The target is a putative glutathione-dependent formaldehyde-activating enzyme from Emericella nidulans: MSSSLPLHPLLDNGISQGKPNFPGGKLYCHCASNKVEITLTSDVLHNHACGCSKCWKPKGSIFSVVGVVPTSALSVTANASKLAIIDKNAPIQRYACKECGVHLYGRIEVEHPFKGLDFVHVELSEGGGKEGWQGVQFAGFVSSLIGQGLDPELVPGVRERLKSLGLENYDALSPPLMDAIATWNAKRDGVVFRSSL

The starting design is an 87-residue minibinder: SMEGLSPLQRLAIRTTLRVGKAAGVSEKELREAEEELIRYAREGNYDGMKAKVREFKAKAKAPRARMTASHLLLIIQILKLEYEESQ

The site on the target includes a helical face bearing Pro176, Leu177, Ala180 and Trp184, and loops carrying His46, Phe114, Lys115, Phe138, Glu168 and Ser174. The binder lays its fourth helix across this surface, while its first helix meets the target around Ala180 and Phe193. All structures and binding changes here are computed predictions, not measurements. Each variant is built on, and compared with, the working design, the best sequence so far.

## Variant 1: L11F+K57E

In the binder, Leu11 of helix 1 rests on target Ala180, and Lys57 of helix 3 hydrogen-bonds to target Gln137. If L11F+K57E is applied, binding is predicted to go up, and this becomes the working design.

Phe11 lies against target Pro176, while Glu57 makes no lasting contact. Aromatic rings stack well on proline, a plausible source of the gain, although the two replacements are not tested separately.

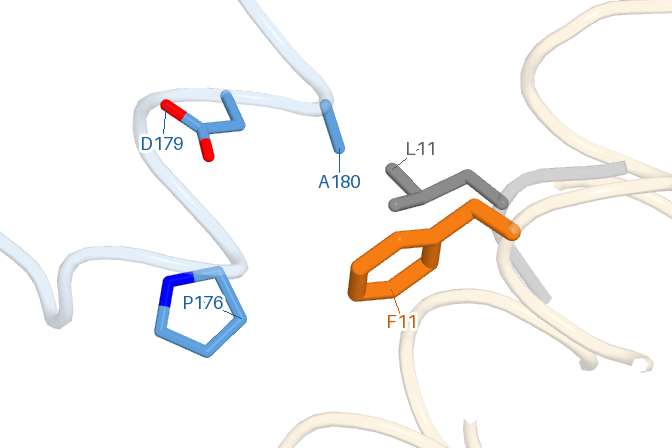
L11F beside target Pro176, Asp179 and Ala180, with the old side chain gray, the new one orange and target residues blue. Throughout, dashed lines are the polar contacts of just the one model drawn; the text follows the consensus of the predictions, so the two can differ.

## Variant 2: A12V+Q77M

Binder Ala12, in helix 1, has no stable partner on the target, and Gln77, in helix 4, lies against target Leu45 and Pro70. Once A12V+Q77M is introduced, the modelled binder is neither tighter nor weaker, so the pair is left out.

Val12 stays off the interface and Met77 keeps the same neighbours. A more hydrophobic side chain seems to add little on this patch.

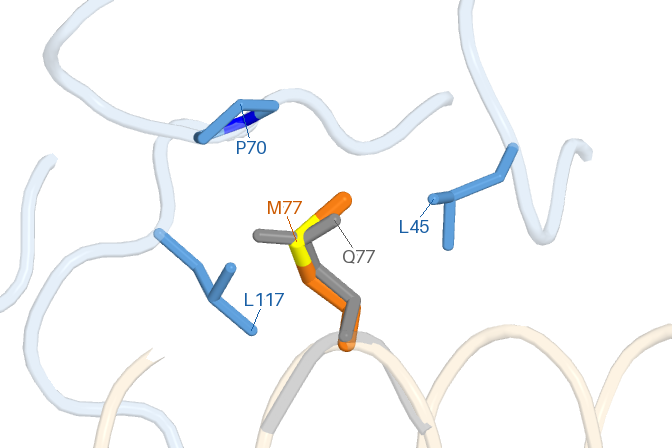
Q77M with target Leu45, Pro70 and Leu117.

## Variant 3: E82M

Binder Glu82, in helix 4, hydrogen-bonds to target Trp184 in the starting design but only grazes it in the working design. The sequence containing E82M probably binds more loosely, according to the prediction, and is set aside.

Met82 also just brushes the tryptophan. Methionine is a poor acceptor for the indole NH, which may explain a loss.

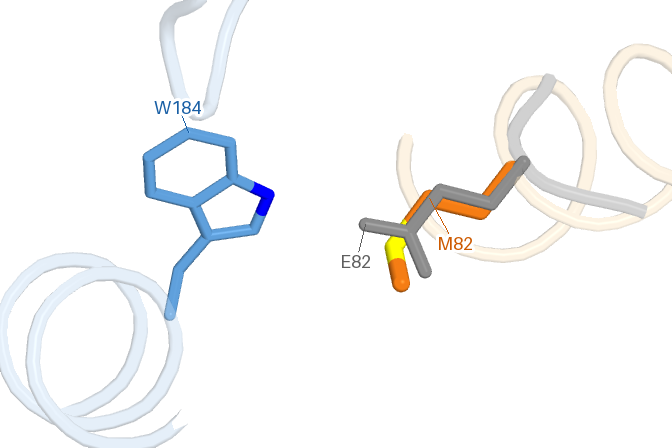
E82M next to target Trp184.

## Variant 4: R66Y+I78F

On binder helix 4, Arg66 skims target Gln17 and Gln137, and Ile78 sits against target Phe114. The R66Y+I78F variant is one to drop: it is predicted to bind far worse.

The binder can no longer be placed reliably on the target, so there are no new contacts to read. A rigid ring at position 78 may crowd the interface, but Tyr66 could also be responsible.

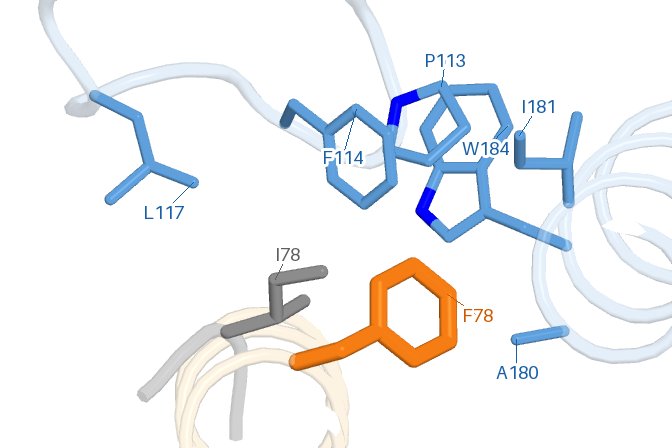
I78F among target Pro113, Phe114, Leu117, Ala180, Ile181 and Trp184.

## Variant 5: L8V

Leu8, in binder helix 1, touches target Ala180. Introducing L8V keeps the predicted affinity about where it is, and leucine stays.

Val8 meets target Thr183 instead, about a turn along the same helix, apparently trading one small contact for an equivalent one.

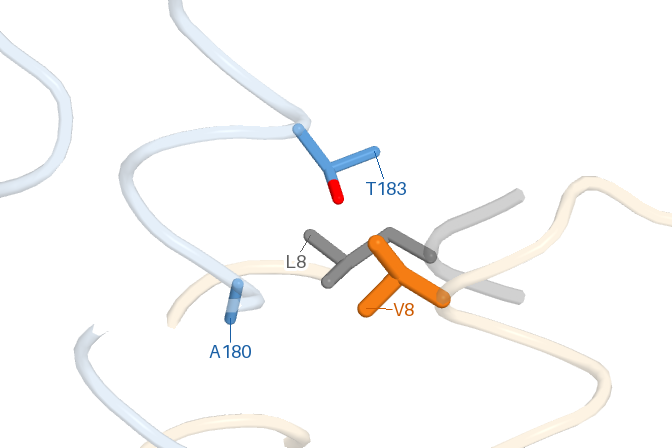
L8V with target Ala180 and Thr183.

## Variant 6: H71D

His71, in binder helix 4, hydrogen-bonds to target His46 and Ser174 and presses against target Phe138 and Pro176. The H71D variant's affinity is estimated to be higher than that of the working design, and the replacement is carried forward.

Asp71 preserves the hydrogen bonds and the proline contact but leaves target Phe138. A compact carboxylate is a strong acceptor for histidine and serine donors, which likely outweighs the lost packing.

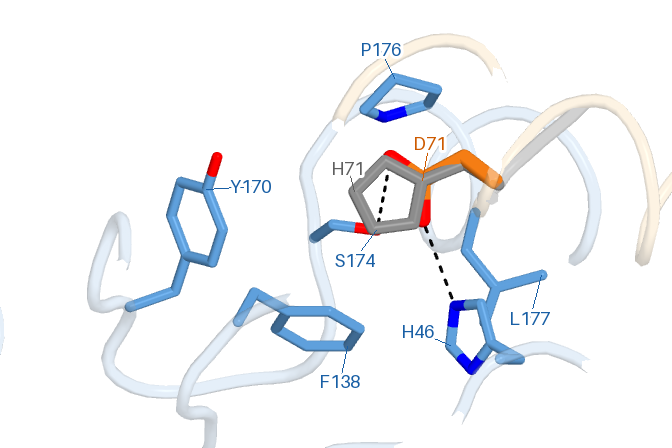
H71D amid target His46, Phe138, Ser174 and Pro176.

## Variant 7: T68Q+E84K

Thr68 and Glu84 belong to binder helix 4, but neither engages the target consistently. If T68Q+E84K is applied, binding is expected to stay flat, so the working design stands.

Gln68 and Lys84 find no partner either. Even on the binding helix, a position seems to matter little unless it reaches the target.

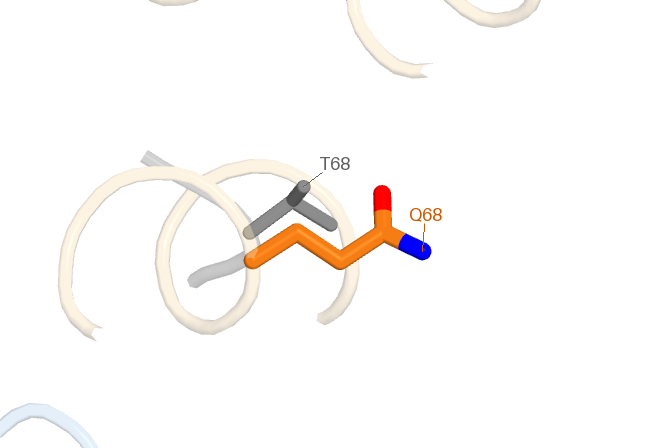
T68Q, with no target residue near enough to draw.

## Variant 8: M67N+E85D

In binder helix 4, Met67 lightly touches target Gln137, and Glu85 forms a salt bridge with target Lys115. Once M67N+E85D is introduced, predicted binding becomes neither tighter nor weaker, and neither replacement is kept.

Asn67 contacts target Glu168 and hydrogen-bonds to target Tyr170, while the shorter Asp85 loses the salt bridge. A gain may cancel a loss, or both may be unimportant.

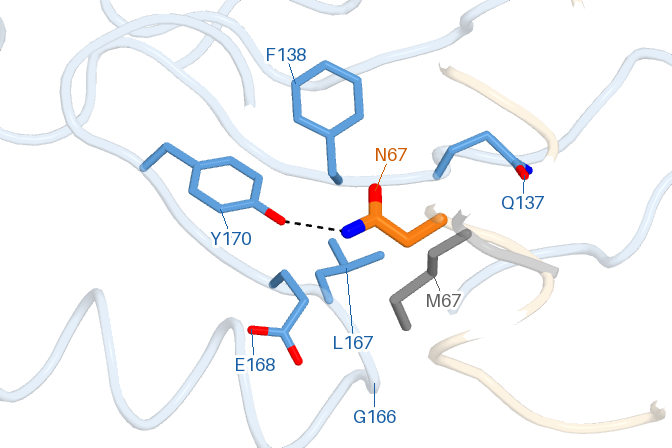
M67N near target Gln137, Phe138, Glu168 and Tyr170.

## Variant 9: P7N+R64H

Pro7, in binder helix 1, leans on target Phe193. Binder Arg64, in helix 4, pairs with target Glu168 at the start, though not steadily in the working design. The sequence containing P7N+R64H is predicted to bind more loosely and is discarded.

Asn7 still meets the phenylalanine, His64 scarcely reaches the glutamate, and binder Glu82 loses its hydrogen bond to target Trp184. Losing proline's rigidity or arginine's charge could each contribute.

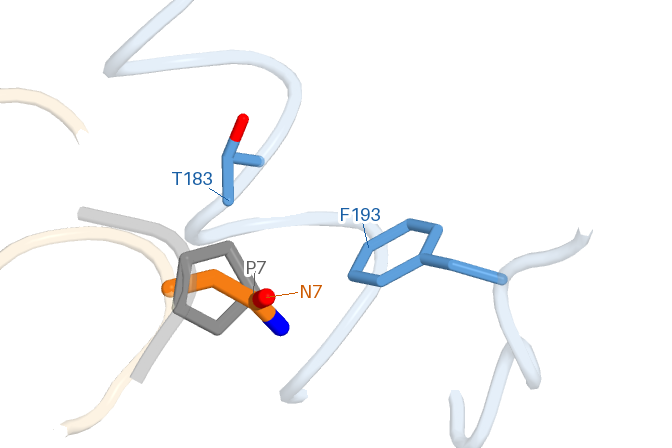
P7N with target Thr183 and Phe193.

## Variant 10: A33V

Ala33 lies in binder helix 2, outside the interface. The A33V variant brings no predicted gain or loss and is not adopted.

Val33 also stays clear of the target, and the fold presumably accommodates the extra bulk.

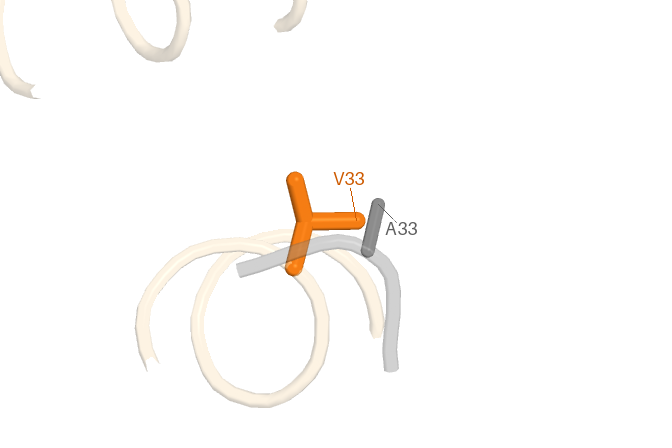
A33V, with no target residue within drawing distance.

## Variant 11: I78L+E82L

Binder Ile78 contacts target Phe114, and one turn along, binder Glu82 hydrogen-bonds to target Trp184. Introducing I78L+E82L lowers the computed affinity, so both original residues stay.

Leu78 reaches target Phe114 and Leu117, but Leu82 loses hold of the target. Together with E82M, this suggests that position 82 needs a hydrogen-bond acceptor, although the altered shape at 78 may share the blame.

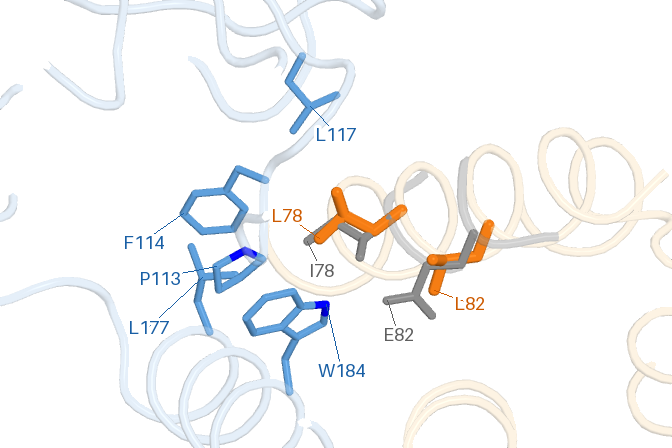
I78L+E82L with target Pro113, Phe114, Leu117, Leu177 and Trp184.

## Variant 12: E85R

Glu85, near the end of binder helix 4, is salt-bridged to target Lys115. The E85R variant's affinity is estimated to be higher than that of the working design, which it now replaces.

Arg85 lies along that lysine and hydrogen-bonds to its backbone, despite bringing like charges together. Packing and backbone recognition may be worth more here than a salt bridge, which often contributes little when exposed to water.

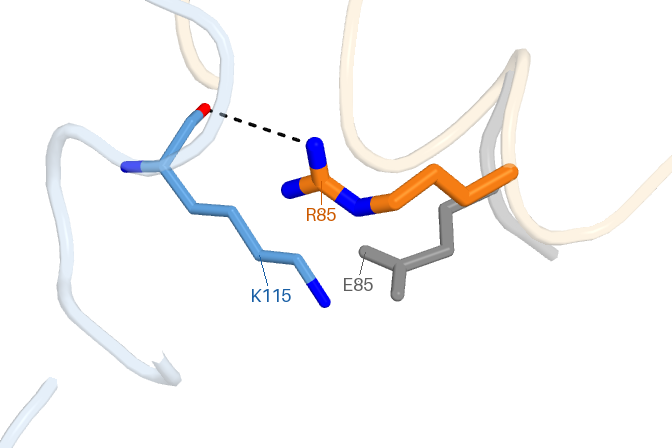
E85R beside target Lys115.

## Variant 13: M67A+L81N

Binder Met67 now rests against target Phe138, Glu168 and Tyr170, while binder Leu81, also in helix 4, covers target Gly116 and Leu117. If M67A+L81N is applied, binding is predicted to go up, and both replacements join the working design.

Ala67 still touches target Phe138 and Glu168, and Asn81 hydrogen-bonds to the backbone of target Gly116. Binder Pro63 and Arg66 gain contacts with target Gly166, while binder Arg85 largely lets go of target Lys115. The helix may be settling into a better fit, but neither replacement can be credited alone.

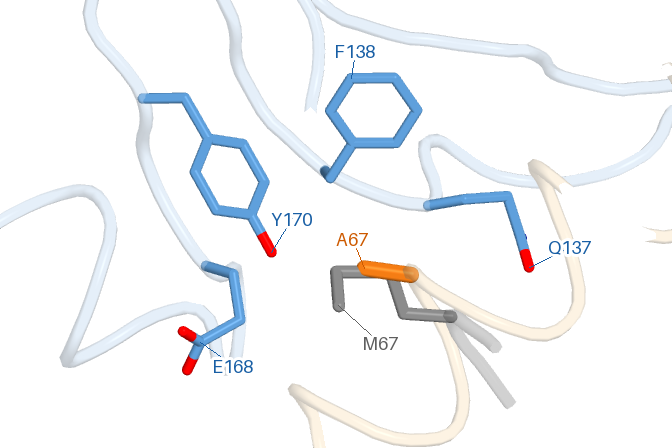
M67A with target Gln137, Phe138, Glu168 and Tyr170.

## Variant 14: P63R+D71L

Pro63, early in binder helix 4, touches target Gly166. Binder Asp71 hydrogen-bonds to target His46 and Ser174 and abuts target Pro176 and Leu177. Once P63R+D71L is introduced, the design becomes a far weaker binder in the prediction, and the pair is rejected.

Arg63 bonds to the backbone of target Gly166. Leu71 fills the site without hydrogen bonds, and binder Phe11 loses its contacts with the target helix. Covering polar groups without satisfying them is a likely cause, though a cost from P63R cannot be excluded.

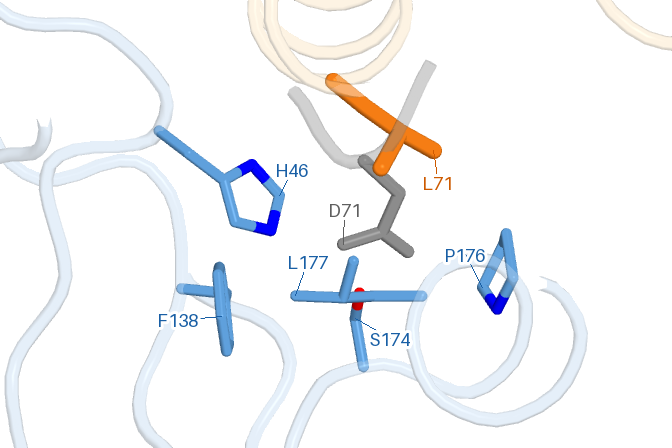
D71L among target His46, Phe138, Ser174, Pro176 and Leu177.

## Variant 15: S6T+E35K

Binder Ser6, in a loop, brushes target Lys187, and binder Glu35, in helix 2, has no regular contact. The sequence containing S6T+E35K binds with essentially unchanged predicted tightness and is not retained.

Thr6 remains a marginal contact and Lys35 makes none, so both positions appear peripheral.

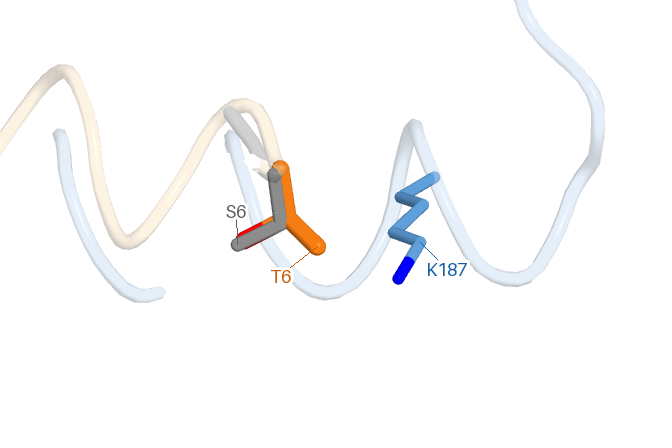
S6T near target Lys187.

## Variant 16: R85K

In the working design, binder Arg85 makes only glancing contact with target Lys115. The R85K variant gives no computed gain and no loss, so arginine stays.

Lys85 has no persistent partner. With arginine's backbone hydrogen bond already gone, there is probably little left to lose.

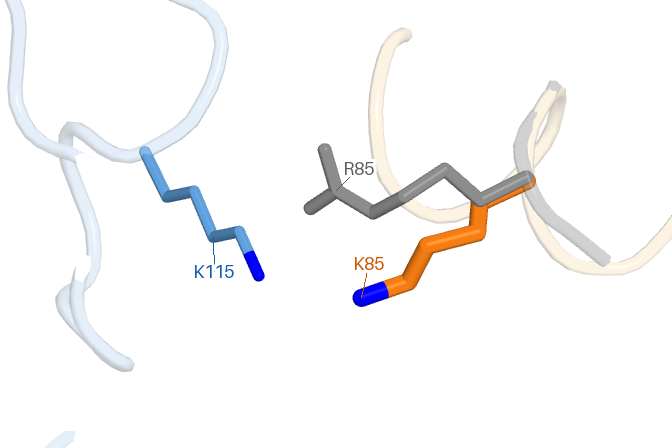
R85K beside target Lys115.

## What this target wants

The best design overall carries L11F+K57E+M67A+H71D+L81N+E85R. Its interface is modelled with confidence, and it is predicted to bind far better than the start.

Its sequence is: SMEGLSPLQRFAIRTTLRVGKAAGVSEKELREAEEELIRYAREGNYDGMKAKVREFEAKAKAPRARATASDLLLIIQILKNEYERSQ

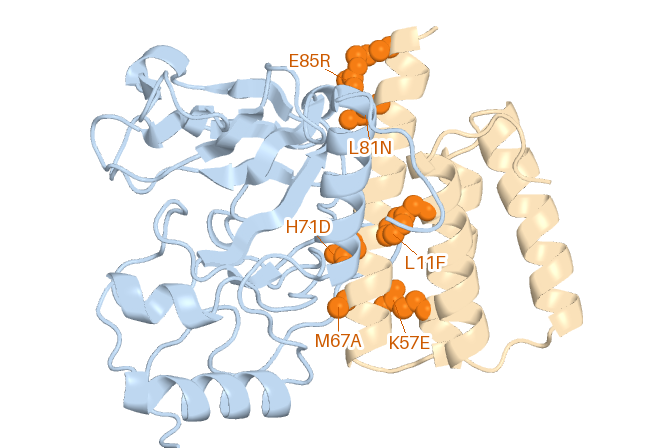
The final complex, with the target pale blue, the binder pale orange and side chains that differ from the start as orange spheres.

The predictions favor a binder helix that combines hydrophobic packing with well-placed polar groups. The clearest preference is for aspartate at binder position 71, facing target His46 and Ser174. Nearby, binder Leu74, never varied, contacts target Leu45, His46, Val68, Phe114 and Leu177, and binder Ile78 meets target Pro113 and Phe114. An acceptor such as glutamate at position 82 appears to suit target Trp184.

A small residue at binder position 67, against target Phe138, is favored together with asparagine at 81, which bonds to the target backbone. On helix 1, an aromatic residue at position 11 covers target Pro176, Asp179 and Ala180, although its benefit is seen only alongside K57E. At binder position 85, arginine is favored over glutamate, and lysine does about as well in the final setting.

The predictions argue against hydrophobic replacements at binder positions 71 and 82, an aromatic ring at 78, and giving up Pro7 and Arg64 together, with the caution that most of this evidence comes from paired replacements. Variants that change only positions outside the interface leave predicted binding about the same.